# Nanobody mutants against a DUF1566 protein

The target was a DUF1566 domain-containing protein from Actinomycetes.

Target sequence: MAAGQVTDPATGLTWQRATAPEARSARAATAYCADLRLGGHSWRLPSVKELATTVDESRGGPAIDTSAFPGTEPEGWYWSSSTAAADPRARWKLSYDDGYTSYRDVATGHVRCVR

Starting nanobody, numbered sequentially like the target: QVQLVETGGGLVQPGGSLRLSCTASGFTSSNSITHWVRQAPGKGLEWLSSISDKTGTISYADSVKGRFTISRDNAKNTLYLQMNSLQPDDTAVYFCAREVRRSPYGFRLYWGQGTQVTVSS

In silico complex, binder last:
């Protein structure tokens, strides 16, 4: 099992296990994943579709397997790389409160990178 | 149990047309927004078009405006994407995605499995 990483065999994606240390703007979130070299790999901000695969609706507060993803924020927004409309500020984001998605404008959000 | 199923993909020559369908089951029809989104090989998700159940408001990405038309048949619970003047860079897996309002602050986004469109001579 690779340190600090979670591989999901159903999707073939490998995730950063921990939430990034600080909430940050969408632009800084993109840069954080682009600069991350965990396990010697290149990382990126996930799409909203990719983030949704981590949601486990059978769990509450947060709706995710917390043994695989410890310290996942139960109510904060997680950034995705996906935009919902022709407006680049209309970025989709996900909350593990119940797997909600929103494109409401927020100043900062949490980050979990994927490869 | 909600489900979205895309159909209508296939191989088409440049300049050709295809109509994609997205059939929904298990959803209520009120206050939903449904999107068409595509993913080209090795690329991220690209939003294409949306339609609002409630208002009928339609939006398009600039890259497809004038070539693609979103429409809906409520009797069949089916959303369509008519794609004209297809070019090789339209090659992608096409998904429909549907917002389901869960609270005033957010929605669950449900996805279909996708349908492959390949534009090649």

Every structure and binding effect described here was predicted by computation, not measured.

## CDR3 and the target's charged residues

The first mutant was Glu99Tyr/Arg108Tyr. In the parent (the best binder so far), Glu99 hydrogen-bonded to target Tyr103, and Arg108 formed a salt bridge with target Glu57. The pair was predicted to impair binding severely. No reliable pose emerged, perhaps because neutral tyrosine could not replace the salt bridge.

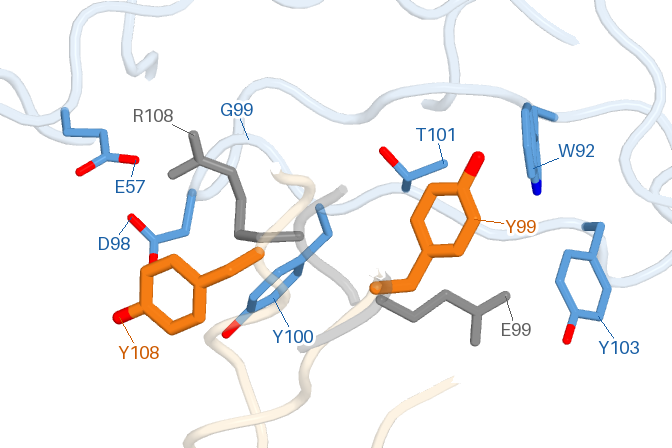
Arg108Tyr/Glu99Tyr on the parent's pose near target Glu57 and Tyr103, with old side chains gray, new ones orange and target residues blue. Dashes in these pictures mark polar contacts in a single prediction; a bond that most other predictions lack is treated as absent in the text.

In Ser30Thr/Arg102His/Tyr105Asp/Gly106Ile, the outgoing Arg102 lay against target Tyr100, Tyr105 and Gly106 only grazed the target, and Ser30 had no lasting contact. This mutant was superior by the score and became the parent. His102 stayed on target Tyr100, Asp105 gained a backbone hydrogen bond to target Ser102 and a salt bridge with target Arg104, and Ile106 packed against target Trp77, Tyr100 and Arg104. Charge pairing and added hydrophobic surface probably outweighed packing lost at binder Ser103 and Arg108.

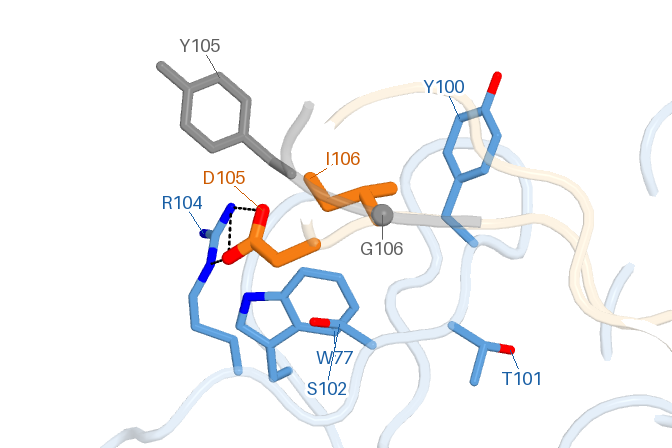
Tyr105Asp/Gly106Ile near target Trp77, Tyr100 and Arg104, with the old binder laid onto the new pose.

Ile33Leu/Ile106Leu/Arg108Tyr/Leu109Lys changed a glancing contact with target Tyr103, the new isoleucine, the bridge to target Glu57 and a leucine resting on target Trp92 and Thr101. It was computed to be highly unfavorable. Its placement was uncertain, but removing a salt bridge and charging a packing site were plausible costs.

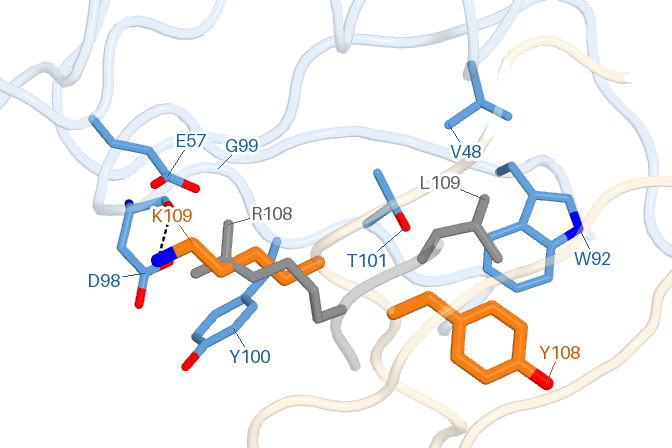
Arg108Tyr/Leu109Lys near target Glu57, Trp92 and Thr101.

His102Arg/Asp105Tyr restored the starting residues where the parent touched target Tyr100, Ser102 and Arg104. The reversion was expected to hurt binding greatly. No dependable complex was modelled, suggesting that histidine, aspartate or both had contributed to the earlier gain.

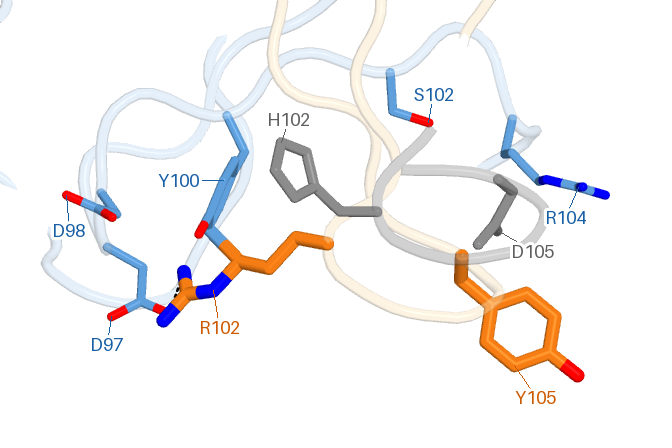
Asp105Tyr/His102Arg near target Tyr100, Ser102 and Arg104.

## The target strand and nearby aromatic rings

His102Ile/Phe107Ser removed two rings. His102 met target Tyr100, while Phe107 lay against target Trp92 and residues 101–103, pairing its backbone with target Thr101. The mutant was far inferior by the score and could not be placed confidently. Serine was probably too small to replace the phenyl ring's packing.

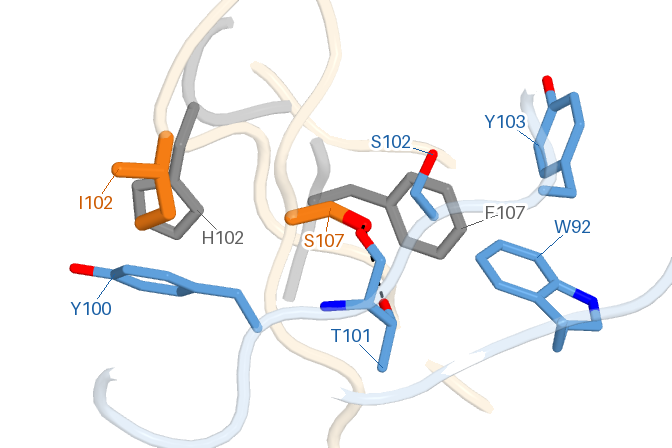
Phe107Ser/His102Ile near target Trp92, Tyr100 and Tyr103.

Ser50Ile/Glu99Trp/Leu109Thr enlarged two residues that brushed the target, at its Ala84 and its Trp92 and Tyr103, and shortened the leucine on target Trp92 and Thr101. Binding was predicted to be sharply impaired. Without a trustworthy pose, crowding and lost hydrophobic contact remained conjectures.

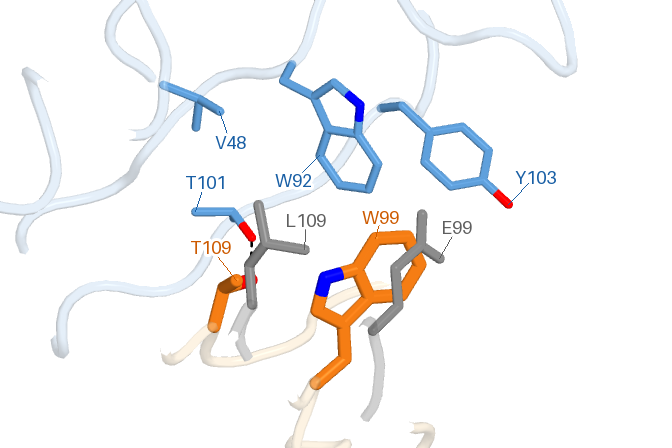
Leu109Thr/Glu99Trp near target Trp92, Thr101 and Tyr103.

Next came Glu99Gly/His102Tyr/Ser103Gly/Ile106Lys. His102 and Ile106 shared target Tyr100, whereas binder Glu99 and Ser103 made little or no contact. The set was computed to be strongly unfavorable and gave no convincing pose. Two new glycines together may have loosened the loop, although no swap was isolated.

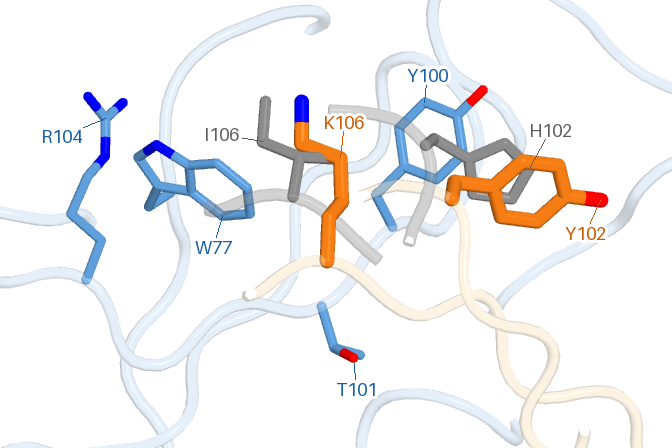
Ile106Lys/His102Tyr near target Trp77, Tyr100 and Arg104.

Ser50Leu/Asp105Asn/Ile106Met/Phe107His altered the serine beside target Ala84 and three consecutive residues whose partners included target Arg104, Trp77 and Trp92. It was expected to hurt binding badly. The geometry was unresolved, though a neutralized aspartate and a more polar ring were possible causes.

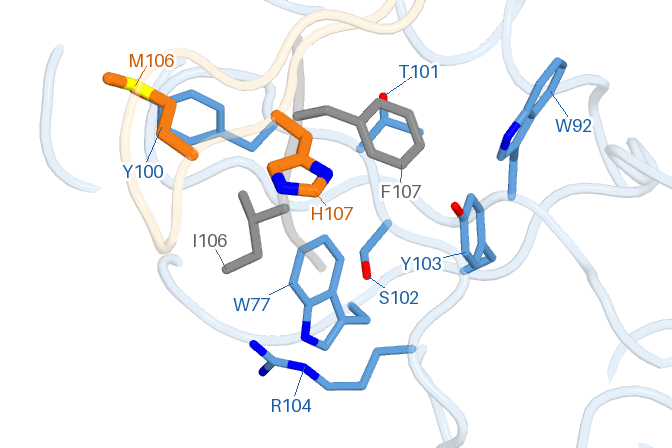
Phe107His/Ile106Met on the parent's pose near target Trp77, Trp92 and Tyr103.

## Around target Asp98, Tyr100 and Tyr103

Ser52Asp/Ile106Lys replaced a CDR2 serine without steady contacts and the isoleucine on target Trp77, Tyr100 and Arg104. Predicted to improve binding, it became the parent. Lys106 still lay against both rings and added a salt bridge with target Asp98. Lysine's hydrocarbon stem and charged tip plausibly suited this site, but Asp52, though it found no partner, could also have contributed.

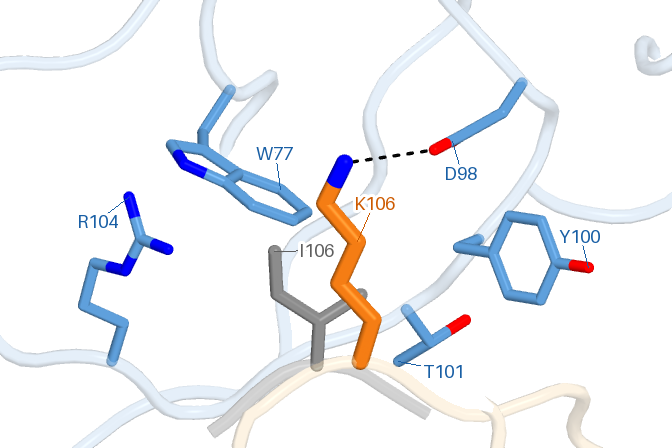
Ile106Lys near target Trp77, Asp98 and Tyr100.

Glu99Ala/His102Arg/Asp105Tyr/Lys106Ile changed residues that now hydrogen-bonded to target Tyr103 and Tyr100 and paired with target Arg104 and Asp98. By the score it was greatly inferior. Those four polar links vanished, as did packing of binder His35 on target Trp92 and of Phe107 on target Thr101 and Ser102. An extra backbone hydrogen bond from Phe107 to target Thr101 apparently could not compensate.

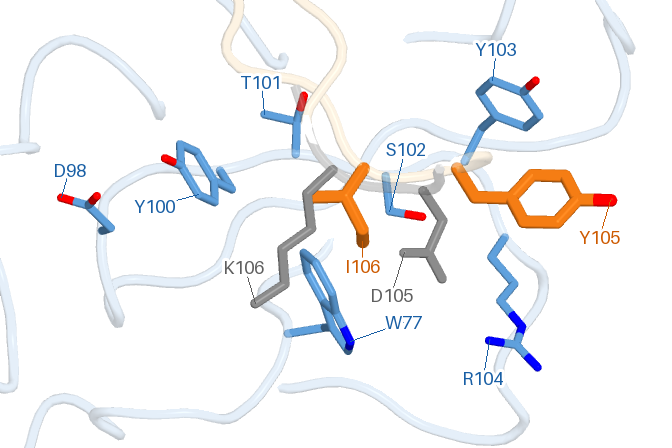
Lys106Ile/Asp105Tyr near target Trp77, Asp98 and Arg104.

In Ile33Phe/His102Trp/Asp105Gln/Leu109Ser, the old Ile33 skimmed target Tyr103, and the others' partners included target Tyr100, Arg104 and Val48, respectively. The combination was computed to be very unfavorable. No clear binding mode appeared, possibly because glutamine lacked the charge and serine the hydrophobic bulk of their predecessors.

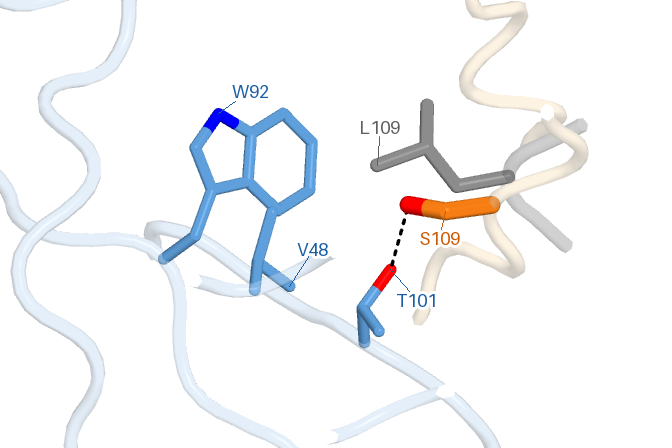
Leu109Ser near target Val48, Trp92 and Thr101.

Arg108Lys/Leu109Pro exchanged neighbors. Arg108 paired with target Glu57 and hydrogen-bonded to the backbone of target Asp98 and Gly99, while Leu109 touched target Val48 and Thr101. The swaps were predicted to impair binding heavily, leaving no credible pose. Lysine may have missed arginine's spread of hydrogen bonds, or proline may have distorted the backbone.

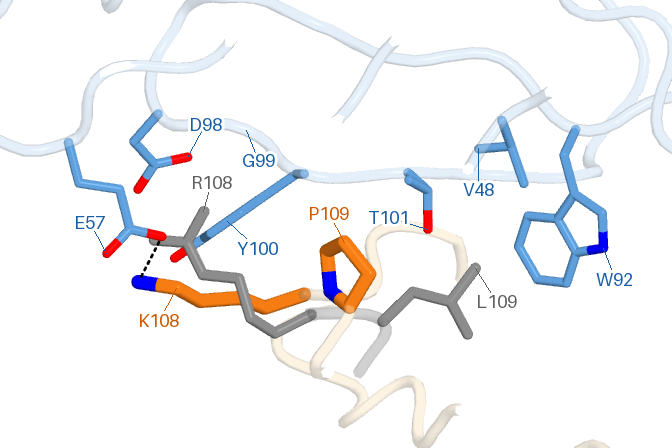
Arg108Lys/Leu109Pro near target Val48, Glu57 and Asp98.

Glu99Ala/Lys106Ile replaced the partners of target Tyr103 and Asp98. It was expected to hurt binding. Both links disappeared, Ile106 retained target Trp77 and Tyr100, and the His35 and Phe107 contacts changed as in the earlier mutant containing this pair. The setback was smaller than that mutant's, again implying value in His102, Asp105 or both.

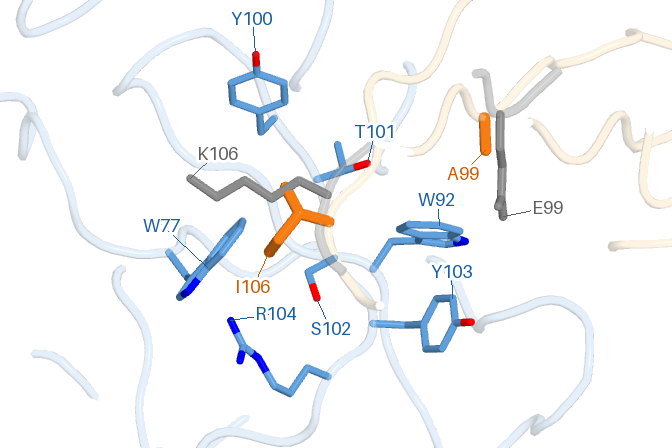
Lys106Ile/Glu99Ala near target Trp77, Tyr100 and Tyr103.

## The surface from target Trp92 to Trp77

Phe107Tyr/Leu109Gly altered the ring on target Trp92 and Tyr103 and the leucine on target Val48 and Thr101. The score rated it far inferior, and its pose was indeterminate. Deleting the leucine side chain probably sacrificed packing, though the added hydroxyl might also have fitted poorly.

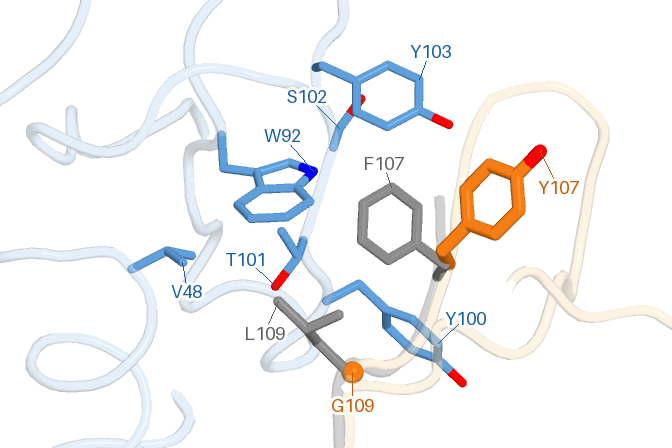
Phe107Tyr/Leu109Gly on the parent's pose near target Val48, Trp92 and Tyr103.

His35Tyr/Lys106Phe/Phe107Tyr changed two residues touching target Trp92 and the lysine paired with target Asp98. It was computed to be deeply unfavorable. No secure pose was available to test whether three larger side chains had crowded the interface.

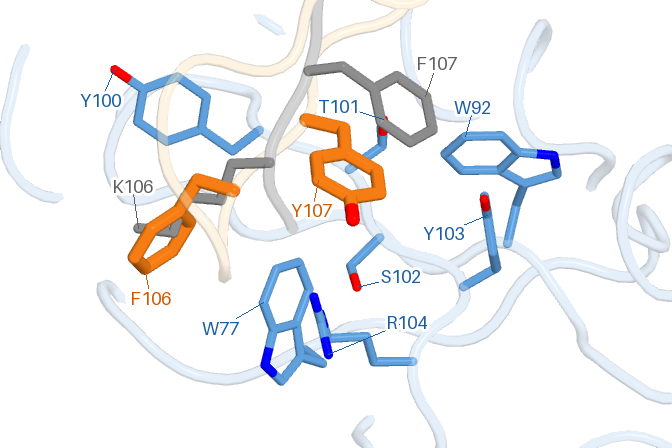
Phe107Tyr/Lys106Phe near target Trp77, Trp92 and Tyr100.

In Asn31Asp/Glu99Gly/Lys106Ile, the old Asn31 had no stable contact, Glu99 bonded to target Tyr103, and Lys106 paired with target Asp98. The mutant was expected to help binding and replaced the parent. Binder Asp31 and Gly99 made no steady contacts, Ile106 lay on target Trp77 and Tyr100, and Phe107 traded some packing for another hydrogen bond to target Thr101. Since Glu99Ala/Lys106Ile had been inferior, the difference lay with Asp31, glycine in place of alanine, or both. The contacts did not explain it.

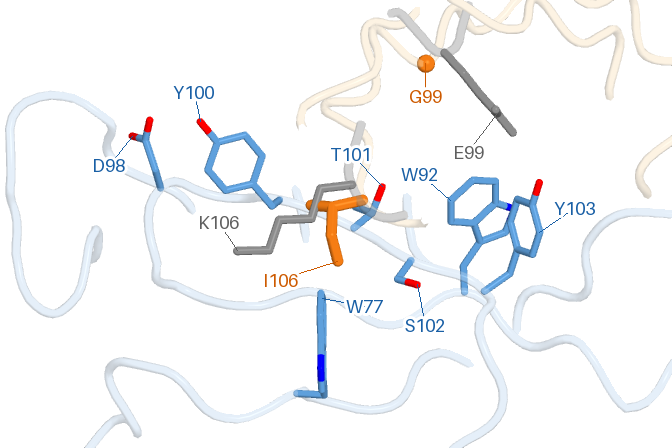
Lys106Ile/Glu99Gly near target Trp77, Asp98 and Tyr103.

## The whole interface

That mutant was the best overall, carrying Ser30Thr/Asn31Asp/Ser52Asp/Glu99Gly/Arg102His/Tyr105Asp/Gly106Ile. It was far superior to the start by the score, with moderate confidence in its predicted interface.

Final sequence: QVQLVETGGGLVQPGGSLRLSCTASGFTSTDSITHWVRQAPGKGLEWLSSIDDKTGTISYADSVKGRFTISRDNAKNTLYLQMNSLQPDDTAVYFCARGVRHSPDIFRLYWGQGTQVTVSS

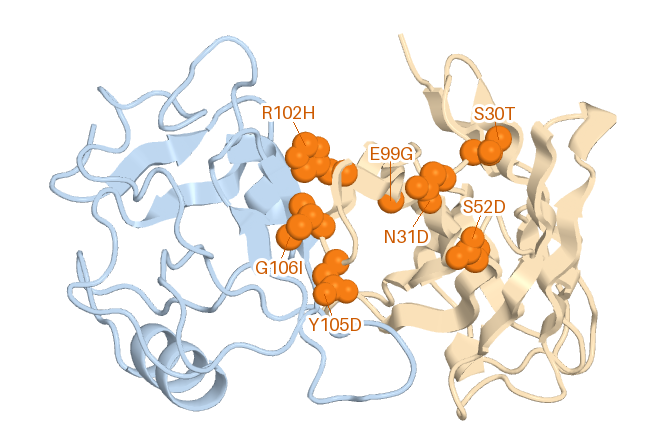
The final complex, with the target pale blue, the binder pale orange and side chains differing from the start as orange spheres.

The predictions favored an interface carried by CDR3: histidine at 102 against target Tyr100, aspartate at 105 beside target Arg104, and an aliphatic stretch at 106, from isoleucine or lysine, across target Trp77 and Tyr100. They favored keeping aromatic Phe107 on target Trp92 and Tyr103 with its backbone paired to target Thr101, positive Arg108 opposite target Glu57, and hydrophobic Leu109 against target Val48, Trp92 and Thr101. Framework Leu45, Trp47, Phe95 and Trp111, never varied, added packing around target Ser47, Lys49 and Ala85.

The predictions argued against replacing binder residues 107–109, removing the charge at 105, or placing a large ring at 99, where glycine was tolerated. Each such change came with other swaps, so these cautions rested on combinations rather than isolated effects.